Interface mutations in a minibinder against a Lactococcus prophage protein

The target is a prophage protein from Lactococcus, with the sequence: MGRQELLEYLLREIEKCGFEIFAVDILPIPAAVNVDKKLMIYNFKEASPFEIAHELIHILNKDNHRGEYFDAINPQEVRANHEALLLLWEIFEANGGTYEYFNVFVDTTDAPFELAYSIISKEYSEMHDYIVDYISYFNVLESVNIYTRIAS

The starting minibinder has the sequence: SREKLREVARKYIKDEKDFEEFMEEIEKVKEPNGLGYKLLRMLRESENEQIARAIIALLYVLVRGLRQ

The predicted pose of the binder on its target:
């Protein structure tokens, strides 16, 4: 699924929640949502799939009266970022995505790289480290096997 | 212009007291760049549908008018 198709999918999901969506080509923030009145406005030229997914999470969670925009210590904003990444990753996997294509995921969604890495790659990083350790251990076993074959 | 903003908001906000209070609040913003942020914050927090719809209409006006 390409970037534009993903964006349109997310906007349709917001519409399914009963929202009226208004599009502009200049806005000082990517989007704004009034959850109670089911109104949304967004920058159709600059809003990324990550930013739209962030708003969709607020809608699904019914987050009302949120604090300052981009407040990194606001629990609702932190939660929305994390859940948006998980939602987008689930969509990516459903469309044949795997961790080998992590850079494609980040480029498609425009998700913050460090946040995406910390949340999504952690289990895969641990699996990667395990595979590397296993290969190292297997190489030791190969050395022993070679040594045993020579002795026999 | 400011007169255009009042004309547009008048179309959505029927109660005269609500209209004047709304216009007083947005007219406090002296910097053009700050008006957009103010309107977006008010949109997110508004419990009055007429005001929320007026804000969206005003954002369209700002996008088209103040950038000419």
């Amino acid at each position: 699924m390409g970037r534009q198709e993903l964006l349109e999918y997310l906007l349709r999901e917001i519409e399914k929640c009963g929202f009226e969506i208004f599009a502009v080509d200049i806005l000082p923030i990517p989007a704004a949502v009034n959850v109670d009145k089911k109104l949304m406005i967004y920058n159709f030229k600059e809003a990324s799939p990550f930013e739209i997914a962030h708003e969709l999470i607020h809608i699904l969670n019914k987050d009302n009266h949120r604090g300052e925009y981009f407040d990194a210590i606001n629990p609702q904003e932190v939660r929305a970022n994390h859940e948006a990444l998980l939602l987008l990753w689930e969509i990516f996997e459903a469309n044949g995505g795997t961790y080998e294509y992590f850079n494609v995921f980040v480029d498609t969604t425009d998700a913050p790289f460090e946040l995406a890495y910390s949340i999504i790659s952690k289990e895969y990083s641990e699996m990667h480290d395990y595979i590397v350790d296993y290969i190292s251990y297997f190489n030791v076993l190969e050395s022993v096997n070679i040594y045993t074959r020579i002795a026999s | 212009s400011r007169e255009k903003l009042r004309e547009v908001a008048r179309k959505y906000i029927k109660d005269e007291k609500d209209f004047e209070e709304f216009m007083e609040e947005i007219e406090k913003v002296k910097e053009p760049n700050g008006l957009g942020y103010k309107l977006l914050r008010m949109l997110r927090e508004s419990e009055n549908e007429q005001i929320a719809r007026a804000i969206i209409a005003l954002l369209y006006v700002l996008v088209r008018g103040l950038r000419q």

Every structure and every effect on binding described here is a computational prediction rather than a measurement.

The predicted affinity of the R44D variant comes out far behind that of the reference, meaning the best design so far, here the starting binder. R44, in helix 3 of the binder, lies against target A32 and Y69 and hydrogen bonds to the backbone of target G67, despite the nearby positive charge of target R66. Aspartate would remove that repulsion, but it is probably too short to replace these contacts, and the variant cannot be placed reliably on the target.

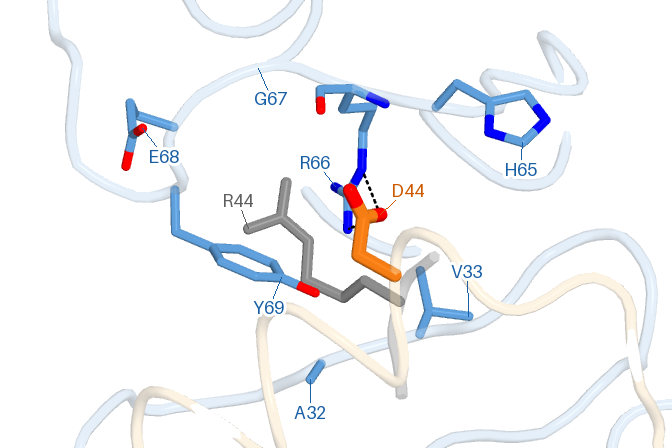
R44D beside target A32, R66, G67 and Y69, with the old side chain in gray, the new one in orange and target residues in blue. In every panel, a dashed line is a polar contact in that particular model; the description keeps to bonds found in a majority of the models.

After R53K, the binder is expected to bind much more loosely than the reference. R53, in helix 4, forms a salt bridge with target E20 and rests against target L39. Lysine keeps the charge, yet no dependable complex emerges, which suggests that the site needs the reach and hydrogen bonding geometry of the guanidinium group.

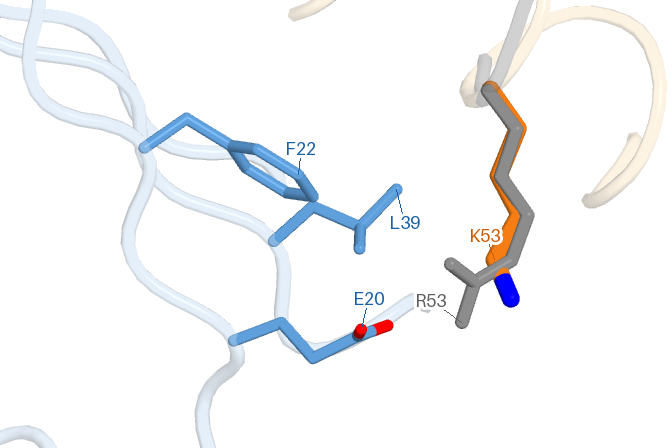
R53K with target E20, F22 and L39.

When introduced into the reference, R53I is predicted to impair binding severely. Isoleucine could in principle offer a nonpolar surface to target L39, but it cannot pair with target E20 as arginine does. The position of this variant on the target is uncertain, so the missing salt bridge is an inferred cause.

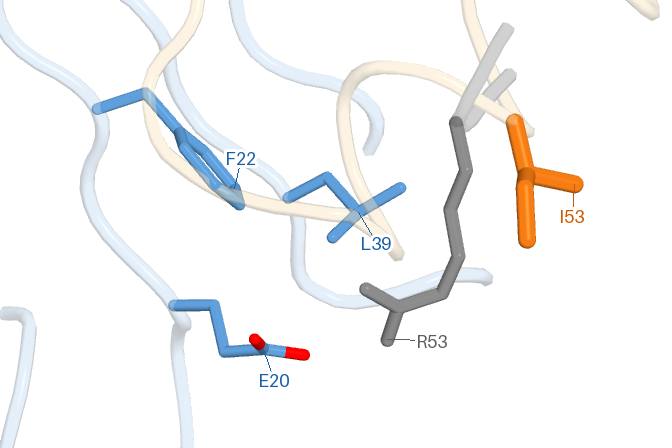
R53I laid onto the reference pose, with target E20, F22 and L39.

Relative to the reference, R44L seems to strongly disfavor formation of the modelled complex. Leucine preserves some of the hydrocarbon that arginine presents to target A32 and Y69, but its side chain cannot donate a hydrogen bond to the target G67 backbone. No trustworthy arrangement results, and as with aspartate, the loss of a long donor side chain may be responsible.

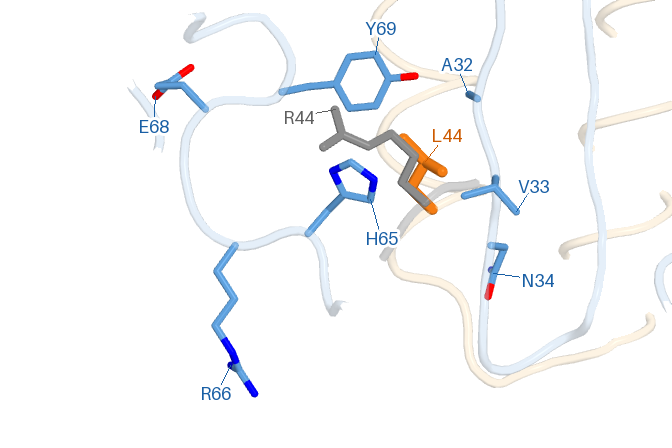
R44L among target A32, H65, R66 and Y69.

Here L40F sharply lowers predicted binding compared with the reference. L40, in helix 3, nestles against the nonpolar target loop formed by L27, P28 and I29. Phenylalanine is also hydrophobic, but the variant finds no convincing fit, perhaps because a large, flat ring cannot follow a surface that suits the branched tip of leucine.

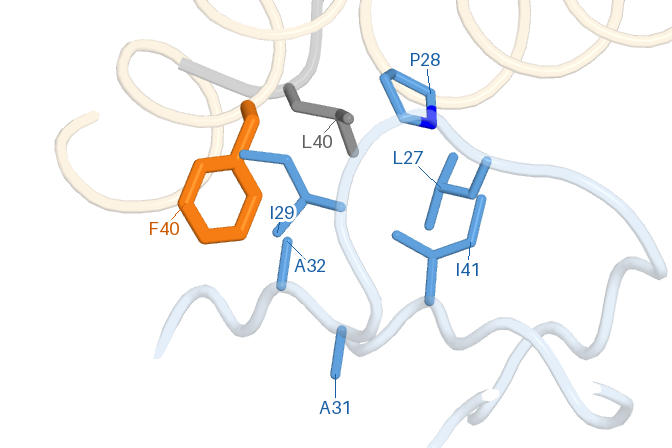
L40F with target L27, P28, I29 and I41.

Relative to the reference, L43K is expected to make the interaction with the target far weaker. L43, in helix 3, hydrogen bonds to target N34 through its backbone. Lysine could do the same, so this contact does not explain the result, and the variant's structure is too uncertain to help. A charge may be poorly tolerated here, by either the interface or the binder's own fold.

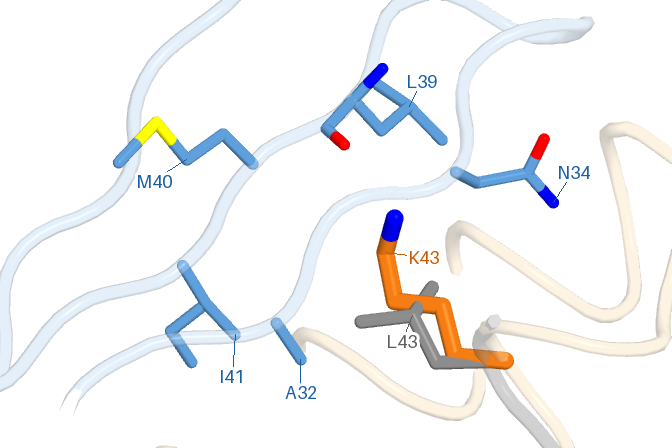
L43K superimposed on the reference pose, with target A32, N34, L39 and I41.

The computed affinity of the R67N variant, set against the reference, comes out far behind. R67, near the end of helix 4, only grazes target I26, and the asparagine variant has no well-defined binding mode. So slight a contact hardly accounts for the loss, although removing a positive charge near target D25 may contribute.

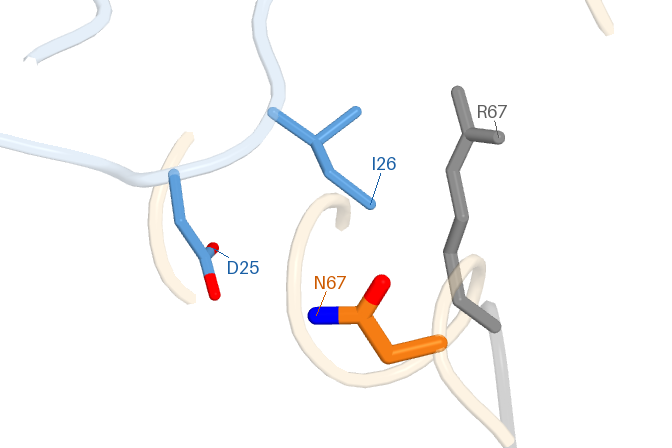
R67N next to target D25 and I26.

After R67Y, the binder is predicted to bind more loosely than the reference. Where the tyrosine sits is unclear, since the complex is not reliably modelled. Its ring might replace the marginal contact of arginine with target I26 better than asparagine can, which would fit the smaller penalty, but it too gives up the positive charge.

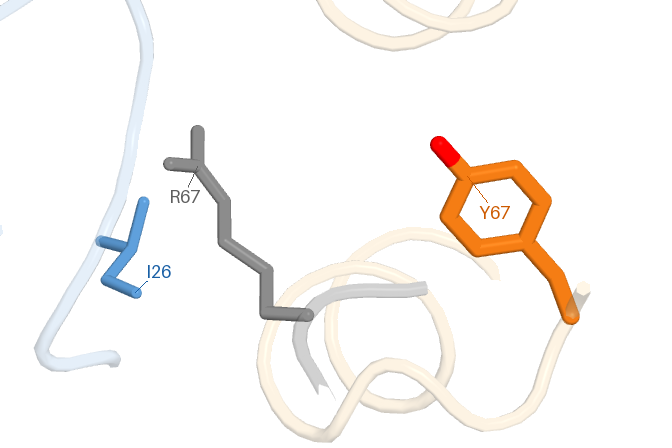
R67Y laid onto the reference pose, beside target I26.

When introduced into the reference, R53Y greatly impairs computed binding. Tyrosine is large and can donate a hydrogen bond, but as a neutral residue it cannot reproduce the salt bridge to target E20, and no credible complex is obtained. Together with lysine and isoleucine, it suggests that charge, hydrophobicity and bulk are each insufficient alone at this position.

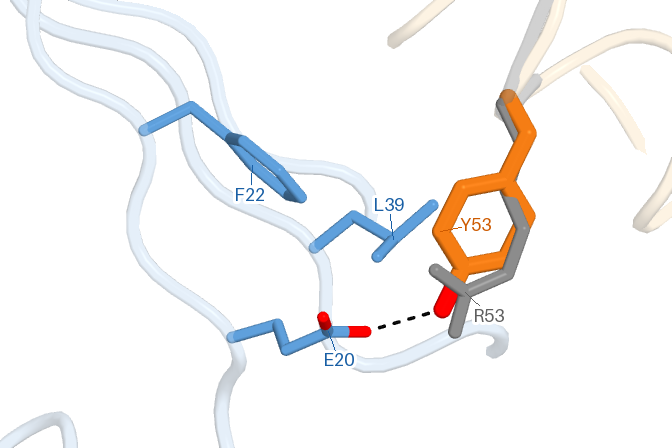
R53Y with target E20, F22 and L39.

Relative to the reference, L40E seems to heavily disfavor complex formation in the prediction. The variant has no assured placement, but in the original arrangement its carboxylate would face target L27, P28 and I29, shedding water without gaining a charged partner. Read alongside L40F, this implies that the loop selects for both nonpolar character and shape.

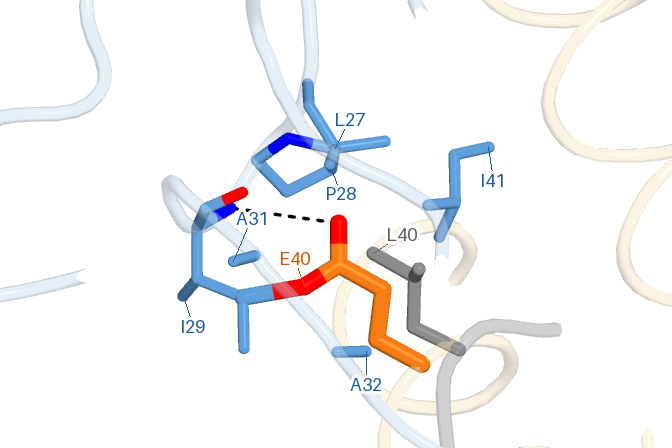
L40E with target L27, P28, I29 and A32.

Here Y60W lowers expected binding far below that of the reference. Y60, in helix 4, leans on target F22 and V24 and hydrogen bonds to the backbone of target A23. Tryptophan lacks the hydroxyl and brings a wider ring system. The added bulk may be hard to accommodate, although the variant's geometry is too doubtful to demonstrate a clash.

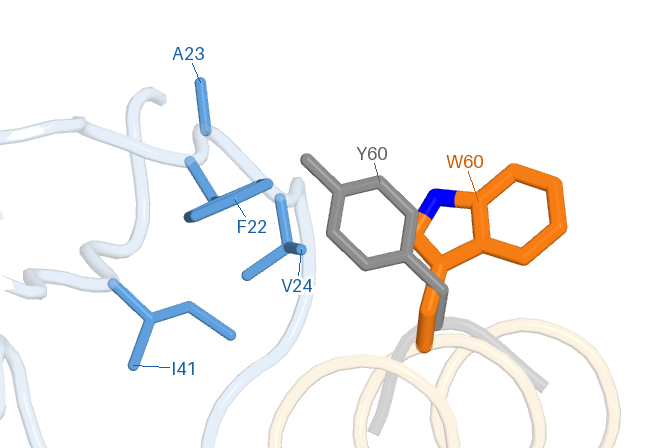
Y60W beside target F22, A23, V24 and I41.

Relative to the reference, S46E makes the predicted interaction with the target stronger. This position lies in the binder loop between helices 3 and 4, and its backbone hydrogen bonds to target N34 with either side chain. The differences appear nearby: binder E47 gains a backbone hydrogen bond with target K37, while binder R44 loses its contact with target A32. Glutamate may therefore act indirectly, by adjusting how the loop meets the target. The S46E variant becomes the reference.

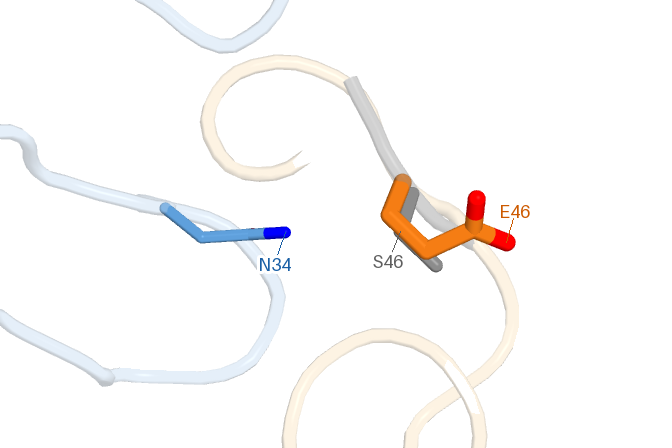
S46E next to target N34.

The modelled affinity of the E46L variant, set against this new reference, comes out far behind. Leucine could supply the same backbone hydrogen bond to target N34, so that contact does not explain why the complex becomes ill defined. Since serine and glutamate are both accommodated, the binder loop plausibly needs a polar residue here.

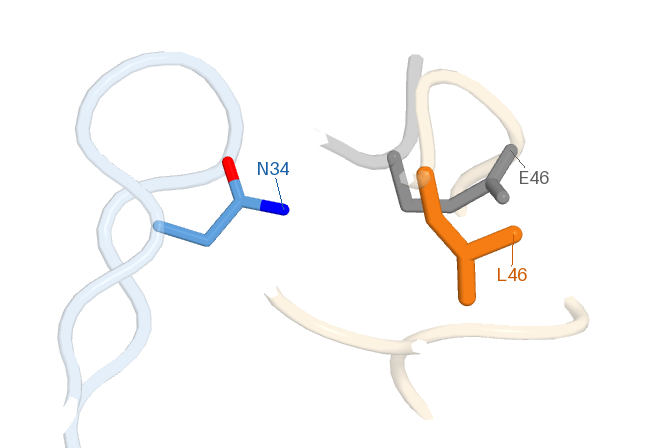
E46L next to target N34.

After G36I, the binder is predicted to bind more tightly than the reference. Glycine at this helix 3 position has no side chain and scarcely reaches target P28, whereas isoleucine settles against the proline ring. Elsewhere, binder R67 gains contact with target I26, while binder V63 loses contact with target V24 and binder L66 with target I26. Covering more nonpolar surface is a reasonable source of the gain, and replacing glycine may also steady the helix. G36I is carried forward with S46E.

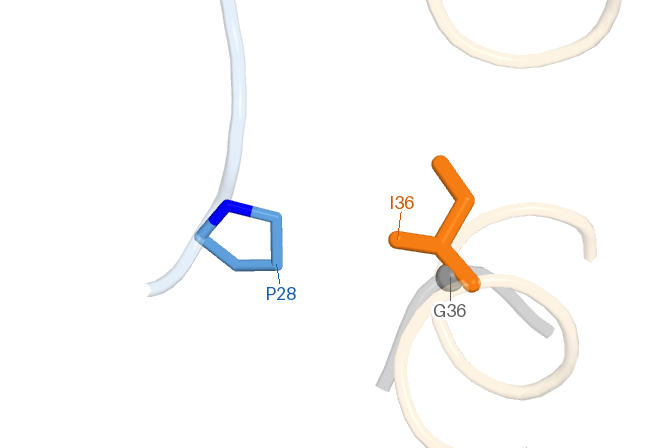
G36I beside target P28.

When introduced into the G36I/S46E reference, Y60I improves predicted binding to the target. The tyrosine's close contacts with target F22 and V24 and its hydrogen bond to target A23 give way to an isoleucine that merely brushes target F22, V24 and I41. Binder I56 meanwhile exchanges target L39 for target I41. These contacts do not readily explain a gain, but a smaller residue may let helix 4 seat more comfortably, in keeping with the penalty for tryptophan. The reference is now G36I/S46E/Y60I.

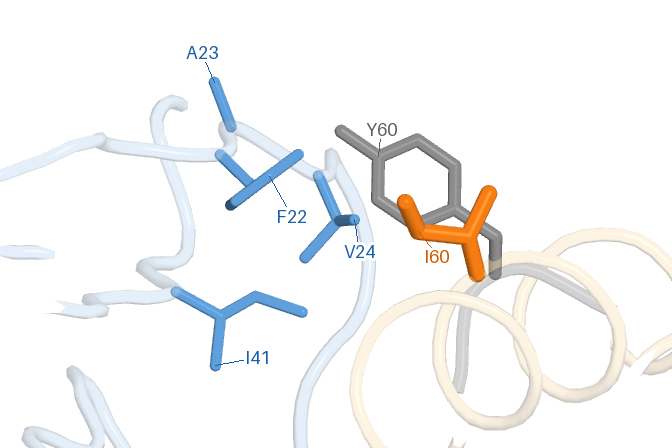
Y60I with target F22, A23, V24 and I41.

Relative to this reference, I56S seems to strongly disfavor formation of the predicted complex. I56 projects from helix 4 onto F22 and I41, two hydrophobic residues in the target's strands. Serine is small and polar and would probably leave this patch poorly covered, though the variant yields no dependable structure to confirm it.

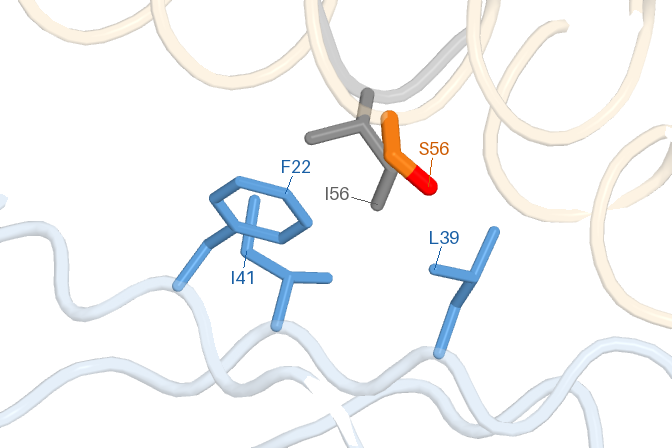
I56S with target F22, L39 and I41.

Here R41M keeps computed binding about level with the reference. R41, in helix 3, makes only glancing contact with target E68, and methionine makes an equally faint one with target I29. The position appears peripheral, with little to gain from either the charge or the extra nonpolar surface. The reference retains arginine.

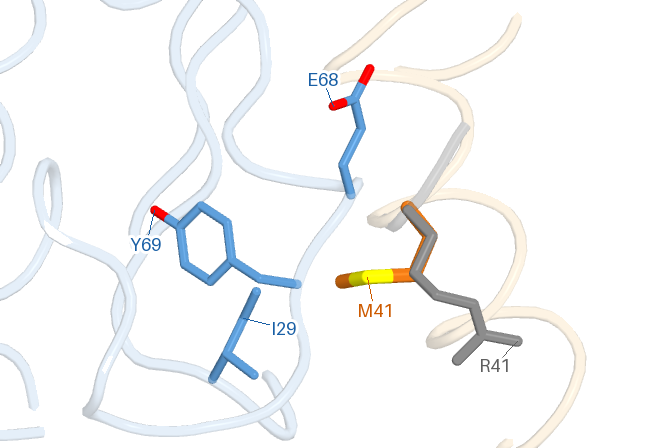
R41M near target I29, E68 and Y69.

Relative to the reference, V63E makes the modelled interaction with the target weaker. V63, in helix 4, contacts target I26, and the longer glutamate reaches target V24 as well. It also brings a negative charge close to target D25. That repulsion, with the cost of holding a carboxylate against nonpolar side chains, probably outweighs the wider contact.

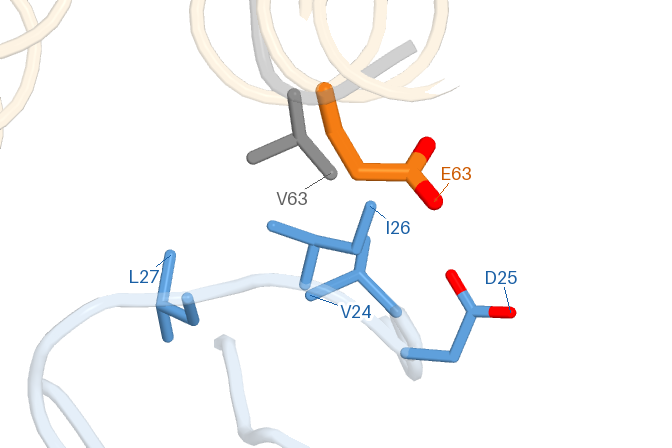
V63E among target V24, D25, I26 and L27.

The predicted affinity of the I56A variant, set against the reference, comes out far behind. Alanine still meets target F22 but no longer reaches target I41, and a closer contact between binder I60 and target F22 does not make up the difference. Because both alanine and serine are costly, position 56 seems to depend on the volume of its nonpolar side chain.

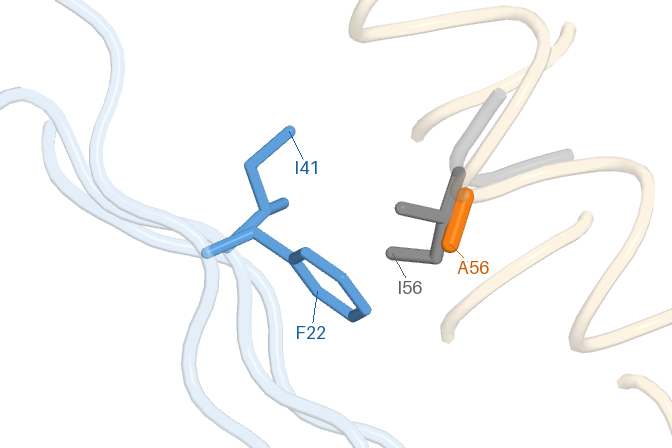
I56A beside target F22 and I41.

The best design in the series is G36I/S46E/Y60I, which ranks far above the starting binder in predicted binding and has a confidently modelled interface.

Its sequence is: SREKLREVARKYIKDEKDFEEFMEEIEKVKEPNGLIYKLLRMLREEENEQIARAIIALLIVLVRGLRQ

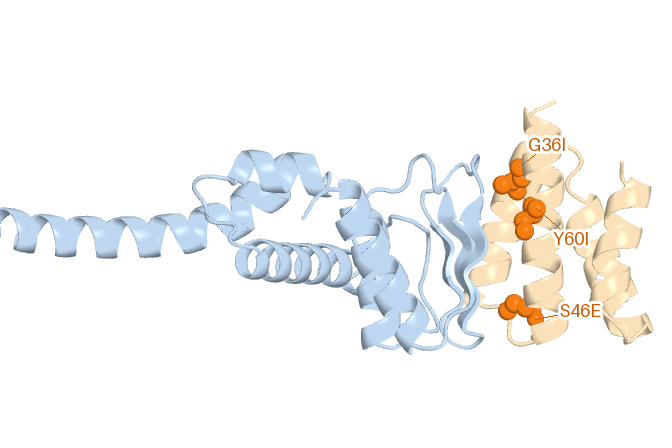
The whole final complex, with the target in pale blue, the binder in pale orange and the side chains of G36I/S46E/Y60I as orange spheres.

Taken together, the predictions favor a binder that covers the target's nonpolar surfaces with aliphatic side chains of matching size. On helix 3, L40 fits the target loop from L27 to I29, with I36 and the aromatic Y37 joining it at target P28. On helix 4, I56 spans target F22 and I41, L59 adds to the contact with target I41, and V63 meets target I26. At binder position 60, isoleucine is preferred to either aromatic residue examined.

Around this core, the predictions favor arginine at three binder positions: R53 for the salt bridge to target E20, R44 for the target G67 backbone and Y69, and R67, which in the final complex lies against target I26 and pairs with target D25. Backbone hydrogen bonds join binder L43 and E46 to target N34 and binder E47 to target K37, with glutamate the preferred residue at position 46. The changes to avoid in the binder are replacing those arginines, placing a charge at 40 or 43 or an acid at 63, adding aromatic bulk at 40 or 60, making 46 hydrophobic, and shrinking the side chain at 56.